Designing a nanobody against a bacterial hydroxymethylpyrimidine kinase

A tryptophan on a loop, with a glutamate two residues before it, is the most distinctive feature of this site. The target is the bacterial bifunctional hydroxymethylpyrimidine kinase/phosphomethylpyrimidine kinase, and the binder is a 118-residue nanobody.

Target sequence: MRGPPVALTVAGSDSGGGAGVQADLKTFAAFGVFGTSVLTALTAQNTTGVSGVHVVPPSFVVQQAEAVLEDLPVGAVKTGMLATADIVAAVAGLAEGGRLPNLVVDPVMVSSTGDRLLDAGAVGRYLTGLFPHSRVITPNLREAQVLLGRELWTLDDVRAAAEDLFDTGPEVVVVKGGHPTADCPDEAVDVWFDGSELHELRAPRLLTTNDHGTGCTFASAVAARLAHGDDVPGALAAAKAYVARAMAASSGWRLGRGHGPLDHSC

Starting nanobody: QVQLVESGGGLVQAGGSLRLSCAASGFTFDFNAMAWFRRAPGKEREFVAAINLETGITFYTDSVKGRFTISRDHAKNTVSLQMNSLRPEDTAVYYCATRLAITWQIYWGQGTRVTVSA

Predicted complex (target, then binder):
Amino acid sequence: MRGPPVALTVAGSDSGGGAGVQADLKTFAAFGVFGTSVLTALTAQNTTGVSGVHVVPPSFVVQQAEAVLEDLPVGAVKTGMLATADIVAAVAGLAEGGRLPNLVVDPVMVSSTGDRLLDAGAVGRYLTGLFPHSRVITPNLREAQVLLGRELWTLDDVRAAAEDLFDTGPEVVVVKGGHPTADCPDEAVDVWFDGSELHELRAPRLLTTNDHGTGCTFASAVAARLAHGDDVPGALAAAKAYVARAMAASSGWRLGRGHGPLDHSC
Amino acid sequence: QVQLVESGGGLVQAGGSLRLSCAASGFTFDFNAMAWFRRAPGKEREFVAAINLETGITFYTDSVKGRFTISRDHAKNTVSLQMNSLRPEDTAVYYCATRLAITWQIYWGQGTRVTVSA
Repeated sequence: MRGPPVALTVAGSDSGGGAGVQADLKTFAAFGVFGTSVLTALTAQNTTGVSGVHVVPPSFVVQQAEAVLEDLPVGAVKTGMLATADIVAAVAGLAEGGRLPNLVVDPVMVSSTGDRLLDAGAVGRYLTGLFPHSRVITPNLREAQVLLGRELWTLDDVRAAAEDLFDTGPEVVVVKGGHPTADCPDEAVDVWFDGSELHELRAPRLLTTNDHGTGCTFASAVAARLAHGDDVPGALAAAKAYVARAMAASSGWRLGRGHGPLDHSC
Repeated sequence: QVQLVESGGGLVQAGGSLRLSCAASGFTFDFNAMAWFRRAPGKEREFVAAINLETGITFYTDSVKGRFTISRDHAKNTVSLQMNSLRPEDTAVYYCATRLAITWQIYWGQGTRVTVSA
């Protein structure tokens, strides 16, 4: 008899529990996936910000990944905060070796409170090293701007960004619309591109500050559905719906003084 | 509080030039992006040009590329739009906008009217 699907998150630890590997493992559990993790960094973090970061050596990131991959039948991988150019390069090496199936890359650069989480030299390593081996990449608007080196102000700019990021090699690009564009202030519009046509996932914006971990949760939900054998369009739709449910469910919570987390028991 | 005040609009003949200015206050000028949008009668507001205030990198919509130039002046806390070779289809109310780097919030000016006569 076979066990549950298995997924791996390669990301940082959020001591506040709302994002990072904590959010990823909670998301995997919510989807009936056995979650595994590789820690890239430890953050001293709560709902109001990040006060410290302790980066894991790149060789130990690889050692953790090898320990999991040697023993467990990982069917999908999500990356989150990778912290340094050297860790991005190490993870890209595993991907090039065919070790990271159904790779979903969330190119995390900044925390939900505005703290920088990725060193400045790492962008090229994403573009040339990691994206060519990715099934899905999920930058938000801010990250897409950094990756492309240009401003994105309108929904048409986002559509063009998705096409240009596709040319870096991922099978599917999602540009997440958590931040509104100047011409679409009232909707959360995610744009995705698979090399054929552009598609959109739309939802009304929820009026809550309890949105910590939404990016991590989206990407890990995609990985969870890929681990179950879904196609990418189905995985994206399920992930969007899950984030909306989890955020609605936690909207009344008073956990901490800043941006509260999602409710993964929804 | 963030405030944006546009000036420099007016009536001009086709082929002529105008320079719009946007005076900005209530935020740190060096860490934000600023843009010009325009709204022609009966149409939606559309993007014209943007500048990243930290890097100086500029972006333009295709219909204005080569004719319009966006620039910044840190000493005056202004962003300007030099509009050359104006056409009747450039007739619009022009709005200055800023997007704060940390909050991603967008703030708008009141607009300045530009009329290009044939």

Numbering runs sequentially along each chain, not by an antibody scheme. All structures and outcomes here are computed rather than measured, with each effect judged by comparing predicted interfaces.

In the starting model, target W153 lies among the binder's A33, A35, F37, F47, A50 and R99, while target E151 meets the binder's N52 and R99. The binder's third variable loop, CDR3, also reaches a target helix carrying L141, R142 and Q145, and a target loop from H179 to A182. Each mutant is made from the running best and compared with it.

1. W104P, in the binder's CDR3, ranks far worse than the starting design. The tryptophan rests against target L141, R142, Q145 and H179, and with proline the nanobody cannot be placed reliably. Proline removes a broad aromatic surface and restricts the backbone, and either effect could be responsible. The starting design remains the running best.

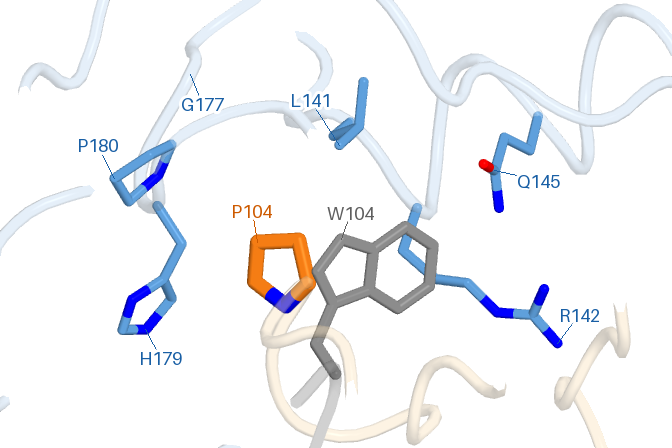
W104P near target L141, R142, Q145 and H179, with the old side chain in gray, the new one in orange and target residues in blue. These views use one predicted model apiece and draw its polar contacts as dashes; the text follows the consensus of the predictions, so the two can differ.

2. M34T+I102Q, pairing replacements in CDR1 and CDR3, is expected to enhance affinity greatly and becomes the running best. Binder residue 34 only grazes target W153, before and after. The backbone of I102 hydrogen-bonds to target R142, whereas Q102 just brushes target T113 and G114. Elsewhere, binder I106 gains contact with W153, and binder R99 loses a hydrogen bond to the backbone of target L152. These shifts do not clearly explain so large a gain, and neither replacement can be credited alone.

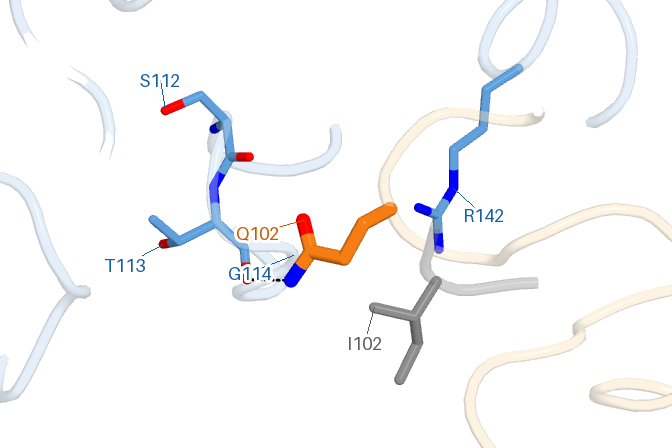
I102Q beside target S112, T113, G114 and R142.

3. With A101R in CDR3, the design ranks better, and the arginine is carried forward. Alanine makes only a glancing contact with target R142, while R101 forms a backbone hydrogen bond to it. Because that bond does not use the new side chain, the benefit may be indirect, perhaps through the shape the loop prefers.

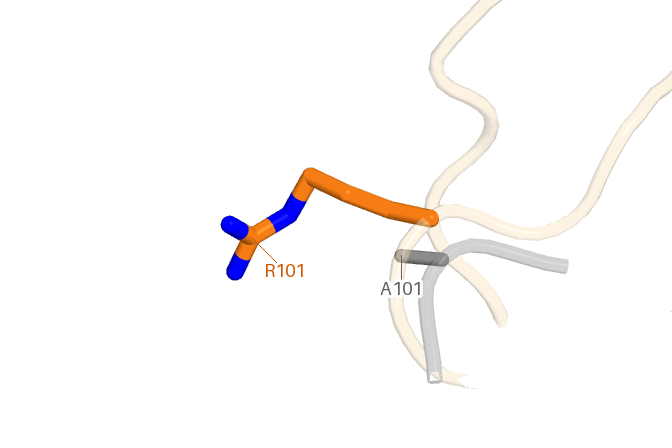
A101R, with no target residue near enough to be drawn.

4. W104Y leaves the ranking about the same, so W104 stays. Like tryptophan, tyrosine lies against target L141, R142 and H179. It also reaches target P180 and exchanges packing against Q145 for a hydrogen bond, while the backbone of binder Q102 gains a bond to R142. Another aromatic ring evidently fits, but the added polar contacts bring no predicted advantage.

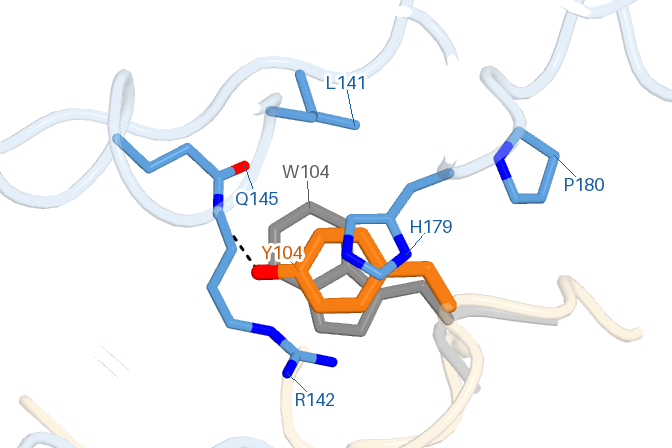
W104Y among target L141, R142, Q145, H179 and P180.

5. The CDR3 replacement R99G is expected to reduce affinity sharply and is dropped. The arginine forms a salt bridge with target E151, hydrogen-bonds to Q145 and lies against W153, linking the target's helix and loop. Glycine has no side chain for this work and also loosens the backbone, which plausibly explains why the mutant has no dependable modelled position.

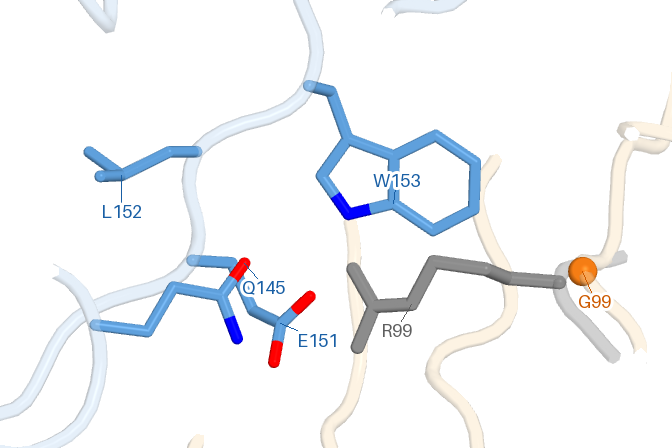
R99G laid onto the earlier design's pose, with target Q145, E151, L152 and W153.

6. T103K, also in CDR3, ranks far worse and is not kept. Threonine only skims target H179 and P180, and lysine does likewise while adding a faint contact with target R142. The contacts alone do not explain the drop. One possibility is that a long, positive side chain at this position sits unfavorably near the positive R142.

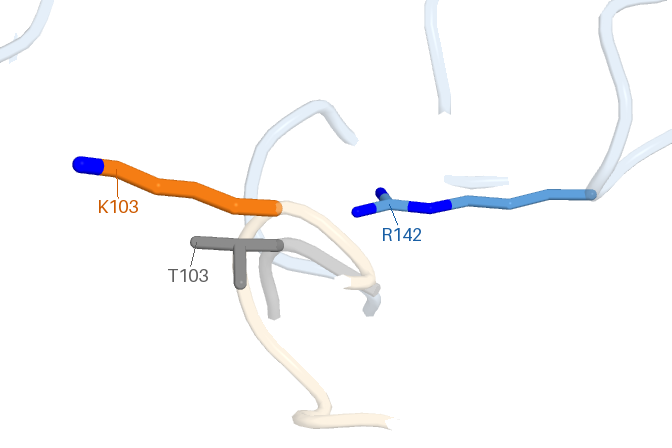
T103K next to target R142.

7. In CDR2, N52Y is expected to reduce affinity greatly, so asparagine stays. Its compact amide hydrogen-bonds to target E151, whereas the tyrosine mutant yields no trustworthy arrangement of the complex. Tyrosine can donate a hydrogen bond too, but its hydroxyl lies much farther from the backbone, and its ring may crowd the target loop.

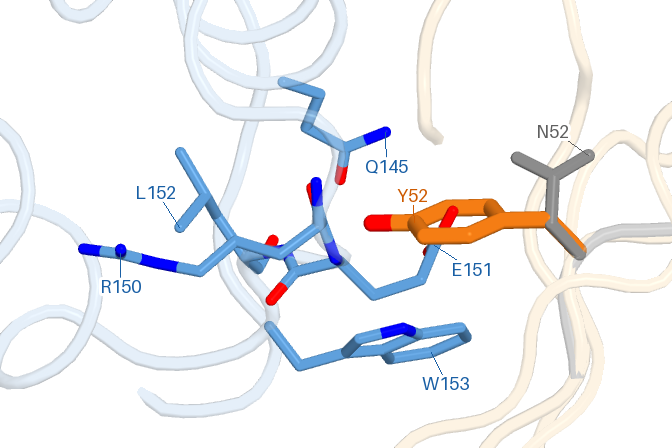
N52Y overlaid on the earlier design's pose, near target Q145, R150, E151 and W153.

8. The CDR1 mutant A33V ranks far worse and is set aside. Alanine sits directly against target W153, and with valine the prediction no longer settles on a convincing complex. Valine adds only two methyl groups, so the result suggests very little spare room beside the target's ring.

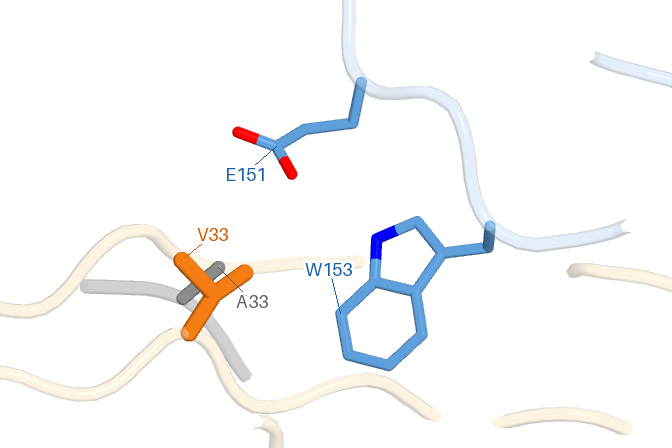
A33V beside target E151 and W153.

9. A33S+Q105D ranks worse, and neither replacement is retained. Serine preserves the contact with target W153 and adds a hydrogen bond to E151, while binder R99 regains its bond to the backbone of target L152. In CDR3, Q105 lightly touches target P180, but D105 has no persistent partner. Burying a hydroxyl or adding a negative charge could carry a cost, though this pair cannot separate the two. Extra hydrogen bonds do not guarantee a better rank.

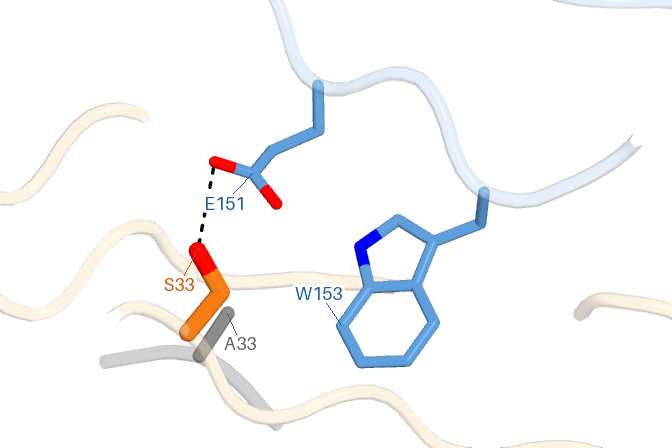
A33S with target E151 and W153.

10. T103S is expected to leave affinity essentially unchanged, and the running best keeps threonine. Both side chains make only marginal contact with target H179 and P180. Taken with T103K, this suggests that the position accepts a small polar residue, with or without a methyl group, more readily than a long charged one.

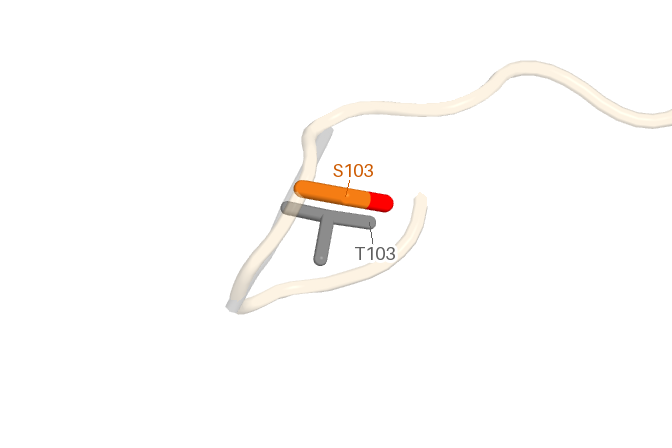
T103S, with no target residue within drawing distance.

11. R99F ranks far worse, and arginine is retained. The mutant cannot be positioned with confidence, so no new contacts can be assigned. Phenylalanine could in principle stack on target W153, but it cannot reproduce arginine's bonds to target E151 and Q145. Alongside R99G, this suggests that the position needs charge and hydrogen bonding, which bulk alone does not supply.

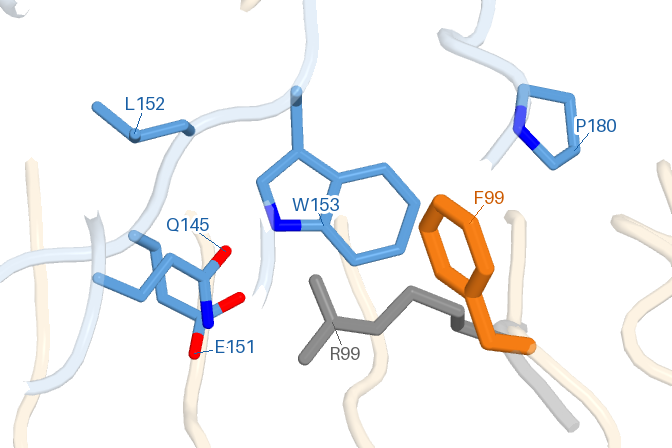
R99F placed on the earlier design's pose, with target Q145, E151, W153 and P180.

12. A large reduction in affinity is expected from A35Y, in CDR1, and the mutant is discarded. Like binder A33, this alanine nestles against target W153, and enlarging it likewise leaves no reliable model of the complex. The tyrosine probably takes up space that the target's tryptophan needs.

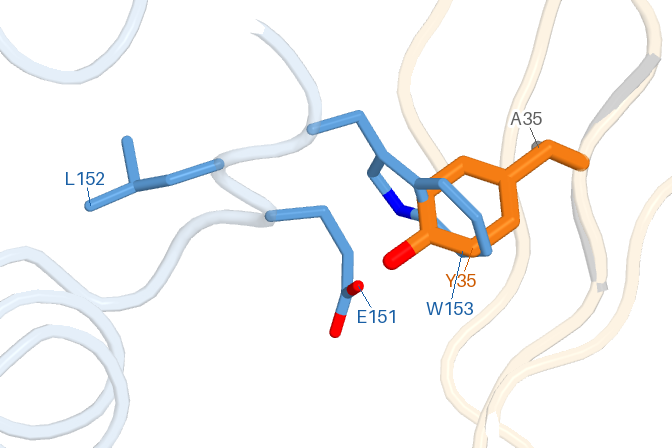
A35Y superimposed on the earlier design's pose, with target E151, L152 and W153.

13. F59K, in CDR2, is expected to enhance affinity and joins the running best. Phenylalanine leans on target R150. Lysine instead lies along target E151, hydrogen-bonds to its backbone and forms a salt bridge with target D157. A flexible chain with a positive tip appears to suit this acidic patch better than an uncharged ring does.

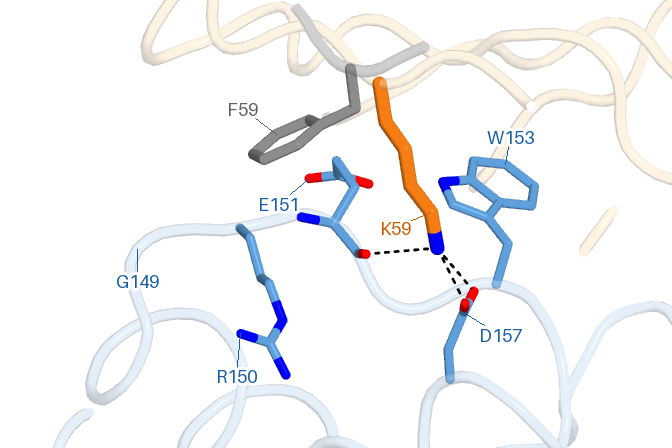
F59K among target G149, R150, E151, W153 and D157.

14. W104F ranks about level with the running best and is not adopted. Phenylalanine keeps tryptophan's contacts with target L141, R142 and H179 but gives up Q145, and binder R99 recovers its bond to the backbone of target L152. With tryptophan, tyrosine and phenylalanine comparable and proline far behind, an aromatic face seems to be the useful feature.

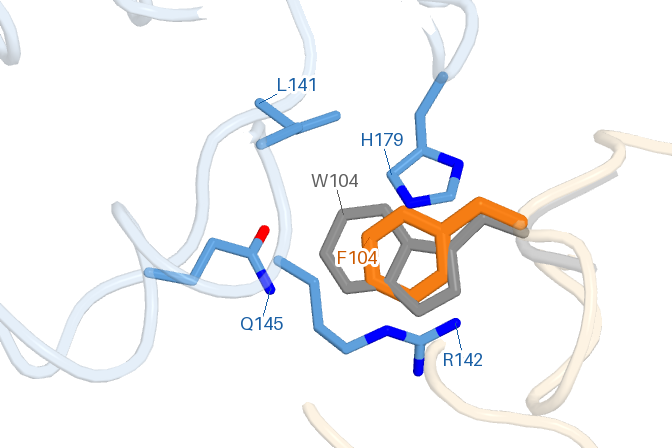
W104F against target L141, R142, Q145 and H179.

15. Q102T makes no appreciable difference to predicted affinity, so glutamine stays. In the model of the current running best, the backbone of Q102 hydrogen-bonds to target R142, and threonine preserves that bond. A contact made through the main chain would explain why these polar side chains are interchangeable.

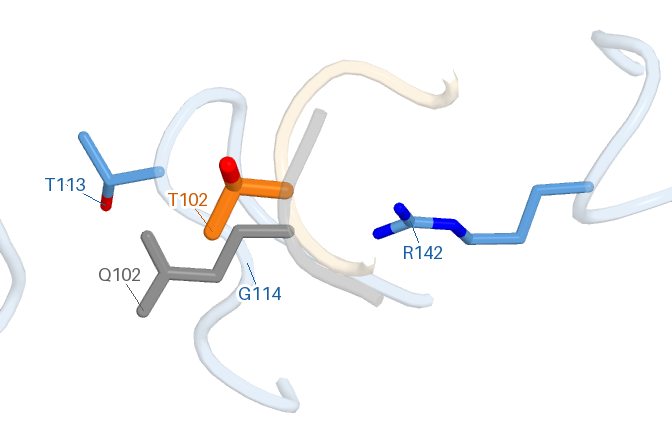
Q102T near target T113, G114 and R142.

16. With R101K the design ranks about the same, and the running best keeps arginine. Both residues make the backbone hydrogen bond to target R142. Both are also long and positive, so lysine may share whatever advantage arginine has over alanine, although the contacts do not show whether length or charge matters.

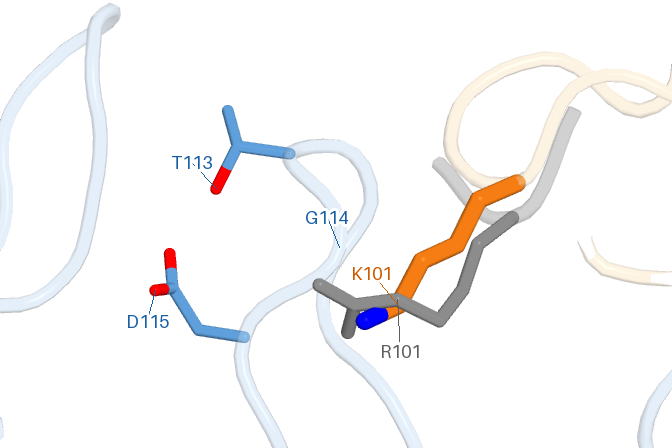
R101K near target T113, G114 and D115.

The best design overall is mutant 13, which carries M34T+F59K+A101R+I102Q. It ranks far better than the start, and its interface is predicted with confidence.

Final nanobody: QVQLVESGGGLVQAGGSLRLSCAASGFTFDFNATAWFRRAPGKEREFVAAINLETGITKYTDSVKGRFTISRDHAKNTVSLQMNSLRPEDTAVYYCATRLRQTWQIYWGQGTRVTVSA

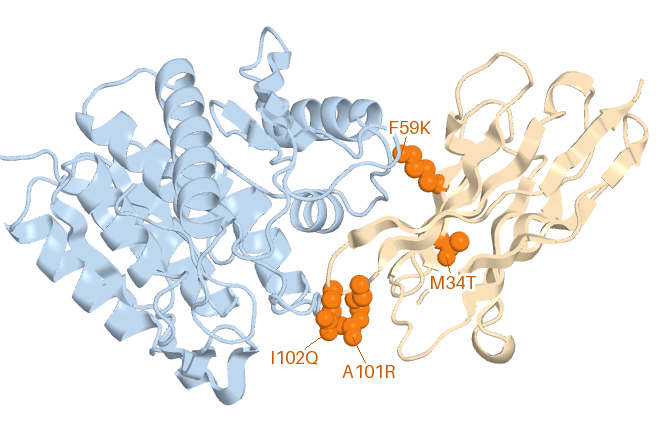
The whole final complex, with the target in pale blue, the binder in pale orange and side chains that differ from the start as orange spheres.

The predictions favor a binder that leaves room for target W153. Alanine suits binder positions 33 and 35, in a pocket completed by F37, F47, A50 and I106, which these mutants do not test. Around target E151, they favor precise polar partners: arginine at binder position 99, asparagine at 52, and lysine at 59, which also reaches target D157.

In CDR3, the models prefer an aromatic ring at 104 to cover target L141, R142 and H179. Binder positions 101 and 102 engage R142 through their backbones, with arginine or lysine suiting 101 and glutamine or threonine suiting 102. Threonine or serine serves at 103, while T34 is supported only as the partner of I102Q. The changes to avoid, on these predictions, are added bulk at 33, 35 or 52, loss of the arginine at 99, lysine at 103 and proline at 104.